The target was the DNA ligase D-like protein (predicted 3'-phosphoesterase) of Terracoccus luteus, or possibly one domain of it: MPEPARPAFVLHDHRRPTPHFDLRLEQDGVLRSWAVPRGLPTVTRDVRLAVPVADHDLDHLTYEDRHKTVADTGWWEEESADERRIVFVLHGRRGARRYALVRTDRDWILALSRFQPD

The starting design was an 80-residue helical minibinder: SEEERRYFRRWVESILRLARQVGGNASVFRSLVRELVDLLRSNGMDRAAERLERRIRRAGNRREQMRELREVARELLREQ

In silico complex, binder last:
């Protein structure tokens, strides 16, 4: 099976069960997902809670209903990863932004990188 | 609903665990407070959010602020 040239991402805006966002990254044929209640960070000192949730099938990339809409979408690239940290770039509707997902024991935070692509 | 309570509990538990782990990092502390305030407000608990903010303002230093955050998180979990 050929690897996708540009793996996809979607940021879903969810109204239920409690308002939040879901960040979903295509990896290994599924959408690896985190709930990010306050959405993506916009400044480096404002980190966000990220709660890992179940993987989704790839058809979820464009899924919408009356409680869930696509807030952003595009492709992503992994720059580095280990068991505690994933550094990646989201190429979304408003351009490219670099982030880090950082795991503590079993909880994650999502941070905006100090170094951004053009 | 049961699903709403489950999500609420999961997020409060995550905030509490992170608060225990990150110590006195001011940036992470402020972010966790915002996470909890927003969670409370999105669940219609505006007065609880105001009380949390007031307790944080009254605390004399970051260590005490972290203790207040953890105490409020534990209180919320007990009310489940």
């Amino acid at each position: 099976m050929p690897e996708p040239a540009r793996p996809a991402f979607v940021l879903h805006d969810h109204r239920r069960p409690t308002p939040h966002f879901d960040l979903r990254l295509e990896q290994d044929g599924v959408l690896r997902s985190w709930a990010v209640p306050r959405g993506l960070p916009t400044v480096t000192r404002d980190v966000r809670l990220a709660v890992p949730v179940a993987d989704h099938d790839l058809d979820h990339l464009t899924y919408e209903d009356r409680h869930k809409t696509v807030a952003d979408t595009g492709w992503w690239e992994e720059e580095s990863a280990d068991e505690r940290r994933i550094v990646f770039v989201l190429h979304g509707r408003r351009g490219a932004r670099r982030y880090a997902l950082v795991r503590t024991d079993r909880d994650w935070i999502l941070a905006l990188s100090r170094f951004q692509p053009d | 609903s049961e699903e709403e309570r489950r999500y609420f509990r999961r997020w409060v538990e995550s905030i509490l665990r992170l608060a225990r782990q990150v110590g006195g990092n001011a940036s992470v502390f402020r972010s966790l407070v915002r996470e909890l305030v927003d969670l409370l407000r999105s669940n219609g608990m505006d007065r609880a959010a105001e009380r949390l903010e007031r307790r944080i303002r009254r605390a004399g230093n970051r260590r005490e602020q972290m203790r207040e955050l953890r105490e409020v998180a534990r209180e919320l979990l007990r009310e489940q």

The site on the target centered on a largely nonpolar patch formed by H20, A35, P37, L49 and V51. Around it lay loops carrying P17 to P19, R38, R45 to V47, and T104 to D107. The binder met this surface with its first two helices.

All structures and binding effects here are computed estimates, untested by experiment. Each trial was made from, and compared with, the best design so far, called the baseline.

## Trial 1: positions 7, 11, 14 and 31

Changing Y to E at position 7, W to F at 11, S to N at 14 and S to A at 31 was predicted to weaken binding greatly. The original residues had spanned the site, from Y7 against target P17 and H20 to S31 on the backbone of target V47. The variant could not be placed reliably, so no single change could be blamed.

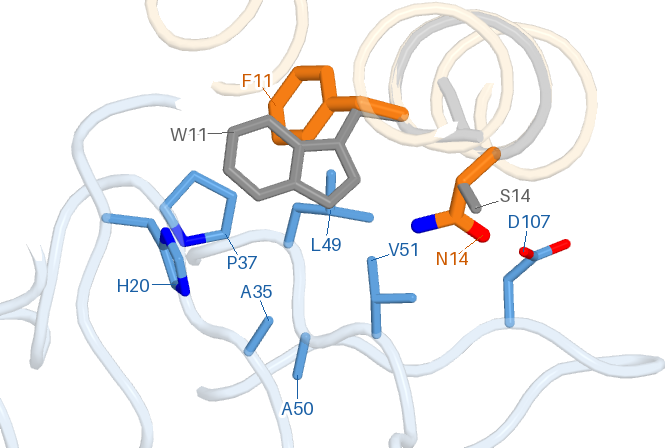
W to F at 11 and S to N at 14, laid onto the earlier pose near target H20, P37 and D107, with old side chains gray, new ones orange and target residues blue. Each close-up shows one of several predicted models, with close polar atoms joined by dashes; the description keeps to bonds found in a majority of the models.

## Trial 2: position 21

With Q to F at position 21, predicted binding was essentially unchanged. The glutamine, on helix 1, had hydrogen-bonded to target T104 and the D105 backbone, whereas the ring simply rested on T104. Packing apparently served about as well as those polar bonds, and the baseline kept its glutamine.

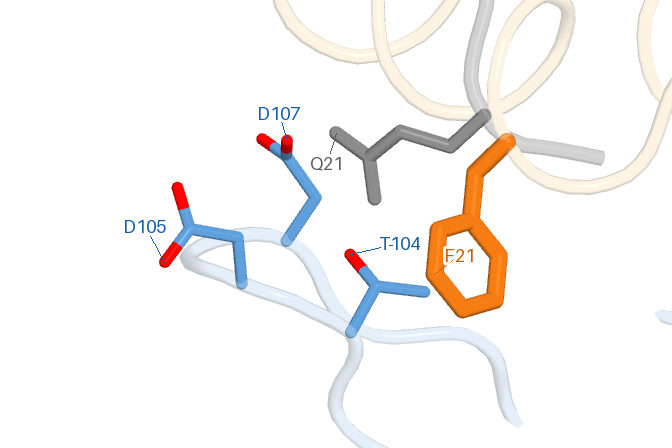
Q to F at 21, beside target T104, D105 and D107.

## Trial 3: positions 17, 21, 28 and 35

The combination of R to K at position 17, Q to M at 21, V to M at 28 and E to D at 35 ranked far lower. In the baseline, R17 formed a salt bridge with target D107, and E35 reached the backbone of target L49. Every charge was preserved, so side-chain reach or shape may have mattered, but there was no dependable model of the complex to check.

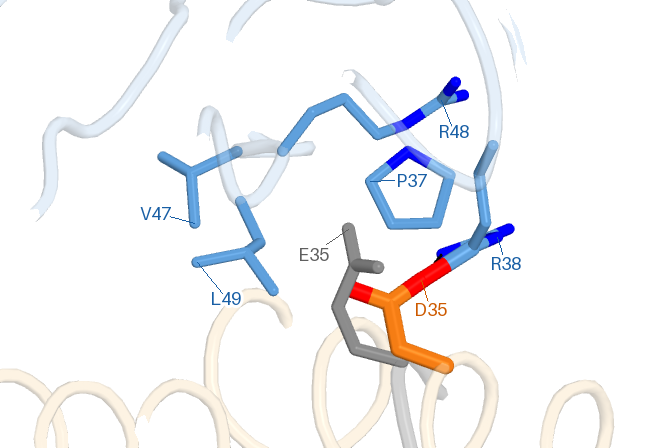
E to D at 35, near target R38, R48 and L49.

## Trial 4: positions 17, 18 and 42

Changing R to L at position 17, L to V at 18 and S to L at 42 left predicted binding about level. Binder L17 lost the salt bridge to target D107 but also removed a positive charge from beside target R106. The shorter V18 drew back from target T104 and I109, while L42 gained packing against target T18 and P19, and binder E13 paired with target R106. Gains and losses may have cancelled, and none of the changes was kept.

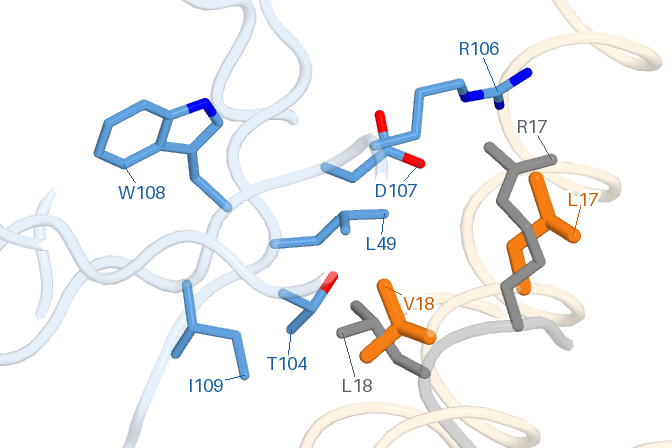
L to V at 18 and R to L at 17, with target T104, R106, D107 and I109.

## Trial 5: positions 11, 14, 28 and 34

Together, W to H at position 11, S to H at 14, V to L at 28 and R to D at 34 were computed to be strongly unfavorable. Both histidines lay against target L49 and V51, and D34 lost the arginine's salt bridge to target D46. Polar rings on a nonpolar patch were a plausible cost, though the trial did not isolate them.

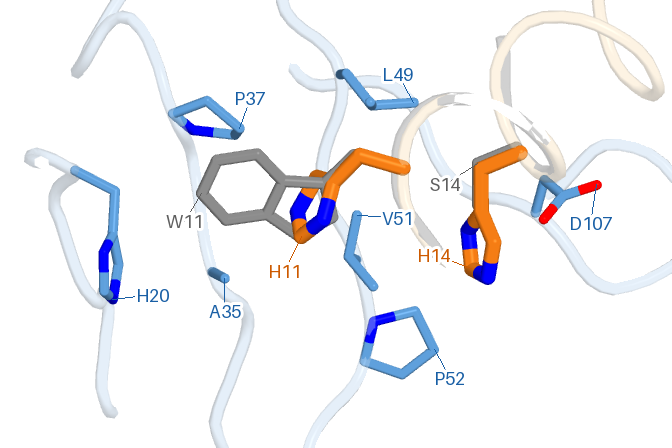
W to H at 11 and S to H at 14, with target L49, V51 and D107.

## Trial 6: position 11

On its own, W to F at position 11 was predicted to strengthen binding, and it entered the baseline. The tryptophan had touched target T18, H20 and P37. Phenylalanine gave up T18 but added target A35, L49 and V51, and binder I15, one turn along helix 1, now met L49 too. The smaller, wholly nonpolar ring probably seated better in the patch, a benefit that had been hidden among the changes of trial 1.

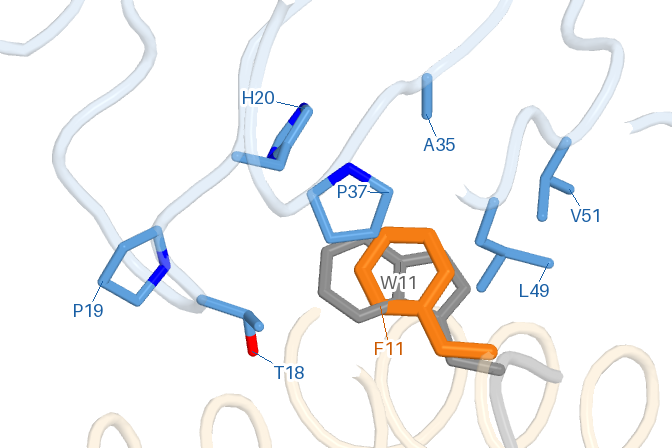
W to F at 11, among target H20, A35, P37, L49 and V51.

## Trial 7: positions 10, 31 and 34

Predicted binding was reduced by R to H at position 10, S to A at 31 and R to E at 34. Binder H10 lost the hydrogen bond to the backbone of target P52, and A31, lacking a hydroxyl, lost those to target D46 and V47. Binder E34 paired with target R38 but sat near the like-charged D46. Either the missing bonds or that repulsion could have contributed.

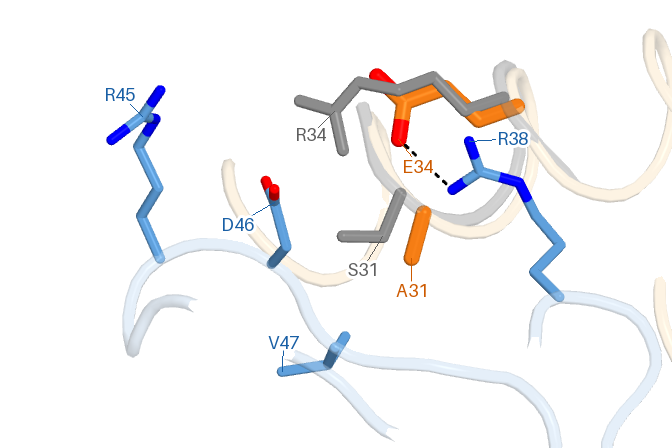
S to A at 31 and R to E at 34, with target R38, D46 and V47.

## Trial 8: positions 10, 17, 18 and 35

A variant with R to Q at position 10, R to M at 17, L to K at 18 and E to N at 35 ranked far lower. Binder L18 had nestled against target T104, D107 and I109, where partly burying a lysine could be costly. That remained conjecture, since the variant's placement was uncertain.

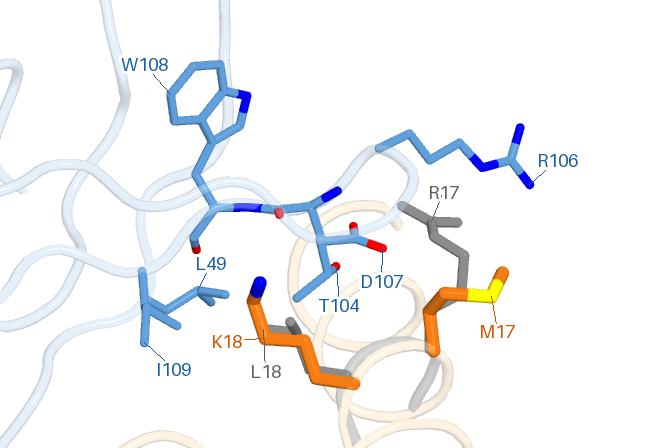
L to K at 18 and R to M at 17, laid onto the earlier pose near target T104, R106, D107 and I109.

## Trial 9: positions 1, 22, 34 and 35

Changing S to N at position 1, V to A at 22, R to Y at 34 and E to D at 35 sharply reduced predicted binding. Binder Y34 lost the salt bridge to target D46, and D35 held the backbone of target L49 but no longer touched R48. Binder L18 and Q21 also lost contacts with target T104 and D105, respectively, suggesting a looser hold on that loop.

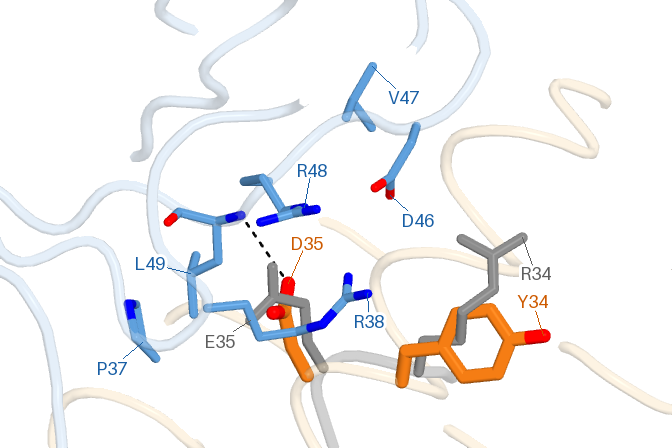
E to D at 35 and R to Y at 34, with target R38, D46, R48 and L49.

## Trial 10: position 34

The single change R to A at position 34 was computed to be roughly neutral and was not carried forward. Alanine gave up the salt bridge to target D46 and only grazed R38. That exposed ion pair therefore seemed to be worth little, and its loss alone was unlikely to explain trials 5, 7 and 9.

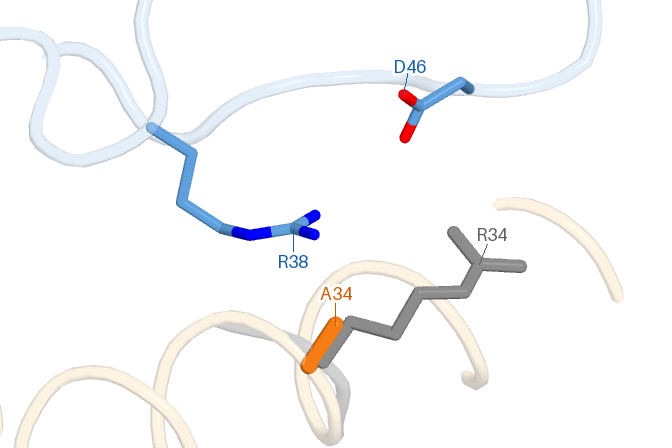
R to A at 34, beside target R38 and D46.

## Trial 11: positions 7, 17, 24 and 43

Combining Y to H at position 7, R to D at 17, G to P at 24 and N to F at 43 was predicted to weaken binding substantially. Binder H7 and F43 both gained contact with target T18. D17 paired with target R106 but faced the negative D107, with which binder L18 lost contact. Proline made no lasting target contact, though it may have strained the binder loop where glycine had been.

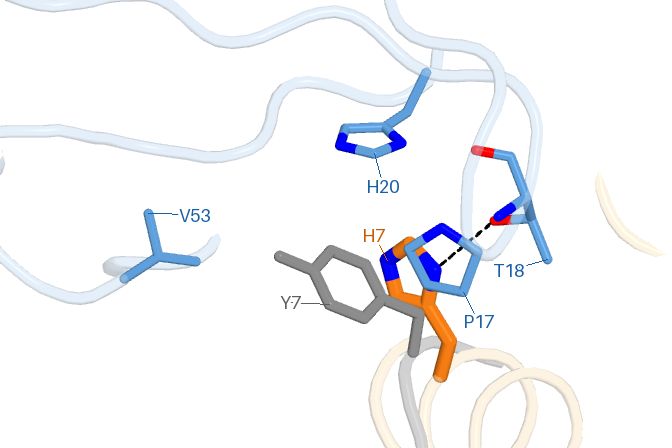
Y to H at 7, near target P17, T18 and H20.

## Trial 12: positions 11, 31 and 42

The set of F to Y at position 11, S to I at 31 and S to G at 42 was computed to be highly unfavorable. No trustworthy arrangement of the complex emerged. On chemical grounds, isoleucine could not replace the serine's hydrogen bonds to target D46 and V47, while glycine removed a side chain that had touched target P19 and may have destabilized helix 2.

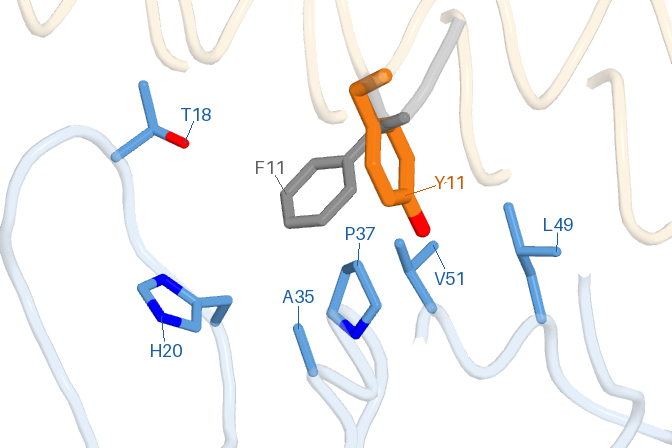
F to Y at 11, with target H20, P37, L49 and V51.

## Trial 13: positions 1, 17, 21 and 31

With S to D at position 1, R to N at 17, Q to N at 21 and S to R at 31, the design ranked far lower. Binder R17 and Q21 had held the target loop from T104 to D107, and S31 had fitted closely against target D46 and V47. Arginine may have been too bulky there, but the modeled complex was too uncertain to show it.

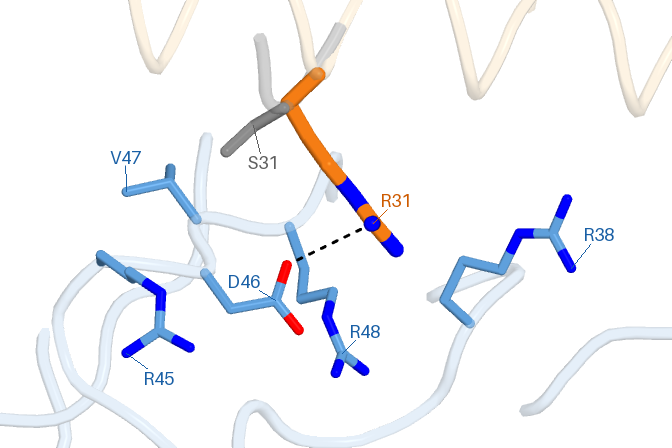
S to R at 31, near target R38, D46 and V47.

## Trial 14: position 11

Made alone, F to Y at position 11 was predicted to weaken binding. Tyrosine stayed on target P37, L49 and V51 but lost H20 and A35, and binder I15 came away from target L49. In this background, the added hydroxyl seemed to keep the ring from settling as phenylalanine had.

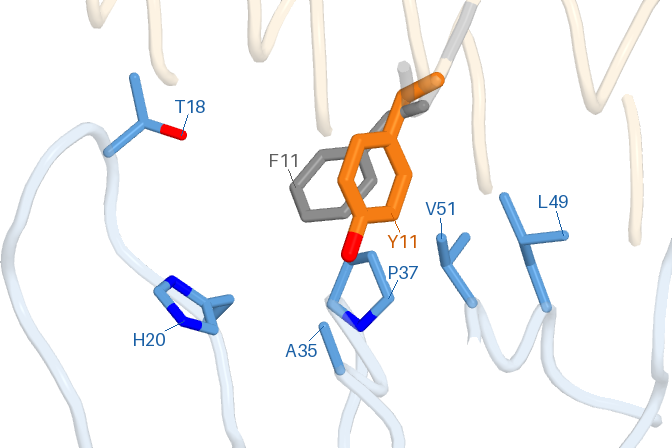
F to Y at 11, among target H20, A35, P37, L49 and V51.

## Trial 15: positions 4, 7 and 35

Changing E to M at position 4, Y to F at 7 and E to D at 35 greatly reduced predicted binding. Binder M4 stayed on target P17, and F7 moved there from target H20. D35 lost target R48 but kept the L49 backbone bond and gained a salt bridge to R38. These modest shifts did not explain so large a drop.

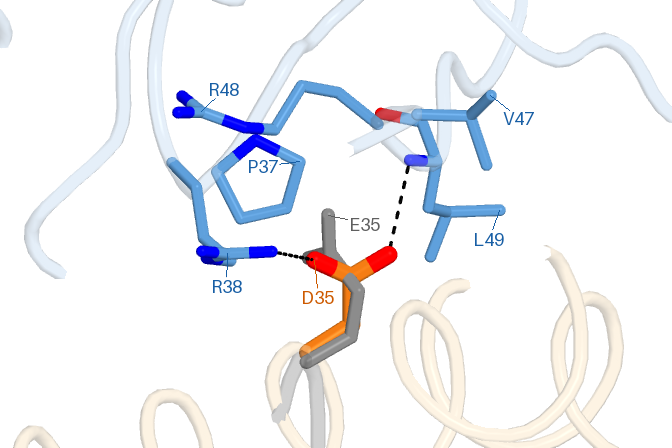
E to D at 35, with target R38, R48 and L49.

## Trial 16: positions 4, 7 and 11

The combination of E to R at position 4, Y to M at 7 and F to Y at 11 improved predicted binding and became the baseline. Binder R4 reached target T18 as well as P17, and M7 lay on P17 instead of H20. Y11 touched the same residues as in trial 14, where it had been unfavorable. Its new neighbors on helix 1 may have outweighed that cost, or a flexible methionine one turn away may have accommodated it better.

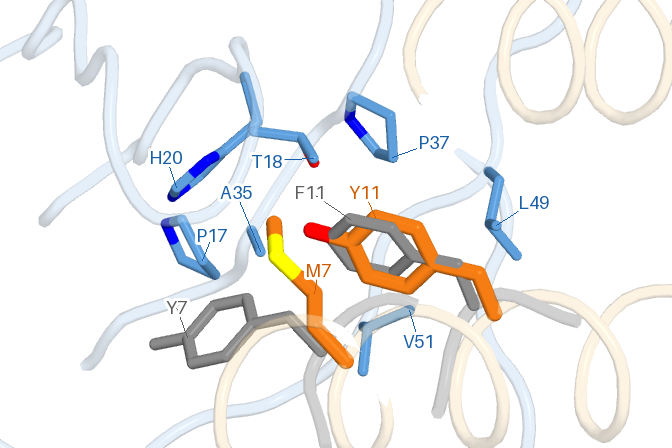
F to Y at 11 and Y to M at 7, with target P17, H20, P37 and L49.

## Trial 17: position 27

Changing S to I at position 27 made no appreciable difference to predicted binding, so serine stayed. A hydrogen bond to the backbone of target R45 gave way to packing against the same residue, apparently an even exchange at this end of helix 2.

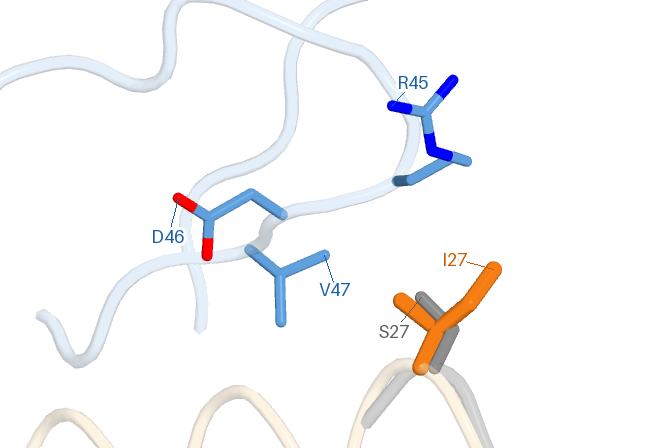
S to I at 27, beside target R45, D46 and V47.

## Trial 18: positions 42, 72, 76 and 79

Together, S to N at position 42, V to I at 72, L to V at 76 and E to A at 79 were computed to be favorable, and all were kept. Serine had only brushed target T18, whereas the longer asparagine rested on P19. The other changes lay on helix 4, without persistent target contact, and might have adjusted the binder's own packing. Their share of the gain could not be separated.

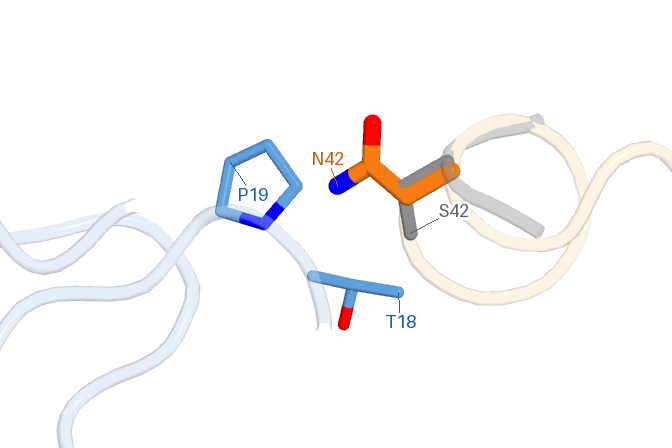
S to N at 42, near target T18 and P19.

## Trial 19: position 34

After R to I at position 34, predicted binding was about the same, and the baseline stood. Isoleucine traded the salt bridge with target D46 for packing against R38, again suggesting that the ion pair was dispensable.

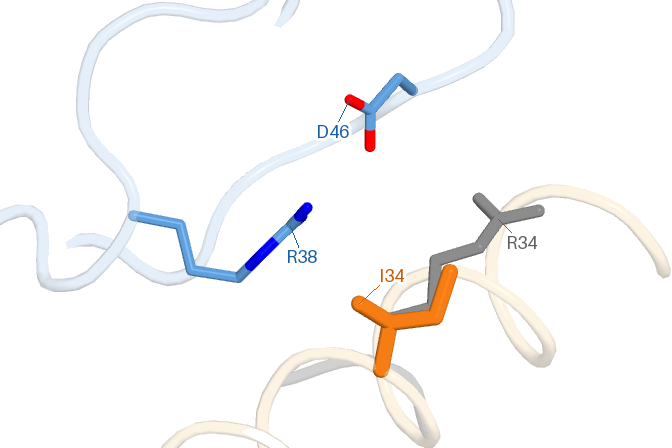
R to I at 34, with target R38 and D46.

## The final design and what the predictions favored

The best design came from trial 18 and ranked far higher than the start, with a confidently predicted interface: SEERRRMFRRYVESILRLARQVGGNASVFRSLVRELVDLLRNNGMDRAAERLERRIRRAGNRREQMRELREIAREVLRAQ

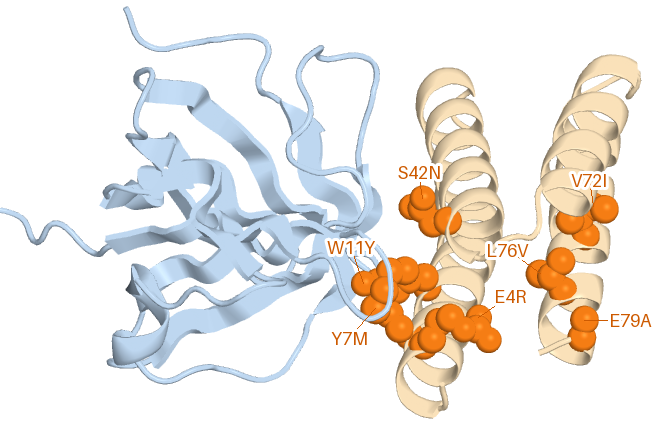
The final complex, with the target pale blue, the binder pale orange and side chains that differ from the start as orange spheres.

The predictions favored an aromatic ring at binder position 11, over target A35, P37, L49 and V51, supported by nonpolar I15 and L18. Phenylalanine outranked tryptophan and tyrosine in single changes. Tyrosine advanced only alongside R4 and M7, long flexible side chains lying against the target's P17 loop.

Around that center, the higher-ranked designs kept a small hydroxyl side chain at 14 for target D107, another at 31 for target D46 and V47, arginine at 10 for the backbone of target P52, and glutamate at 35 for that of L49. Every variant altering one of these ranked lower, although each carried other changes too. Binder positions 21, 27 and 34 accepted nonpolar replacements with little predicted effect.

With the same caution about combined changes, the predictions argued against histidines on the nonpolar patch, lysine at 18, bulk at 31, and shortening the glutamate at 35, even when its charge was preserved.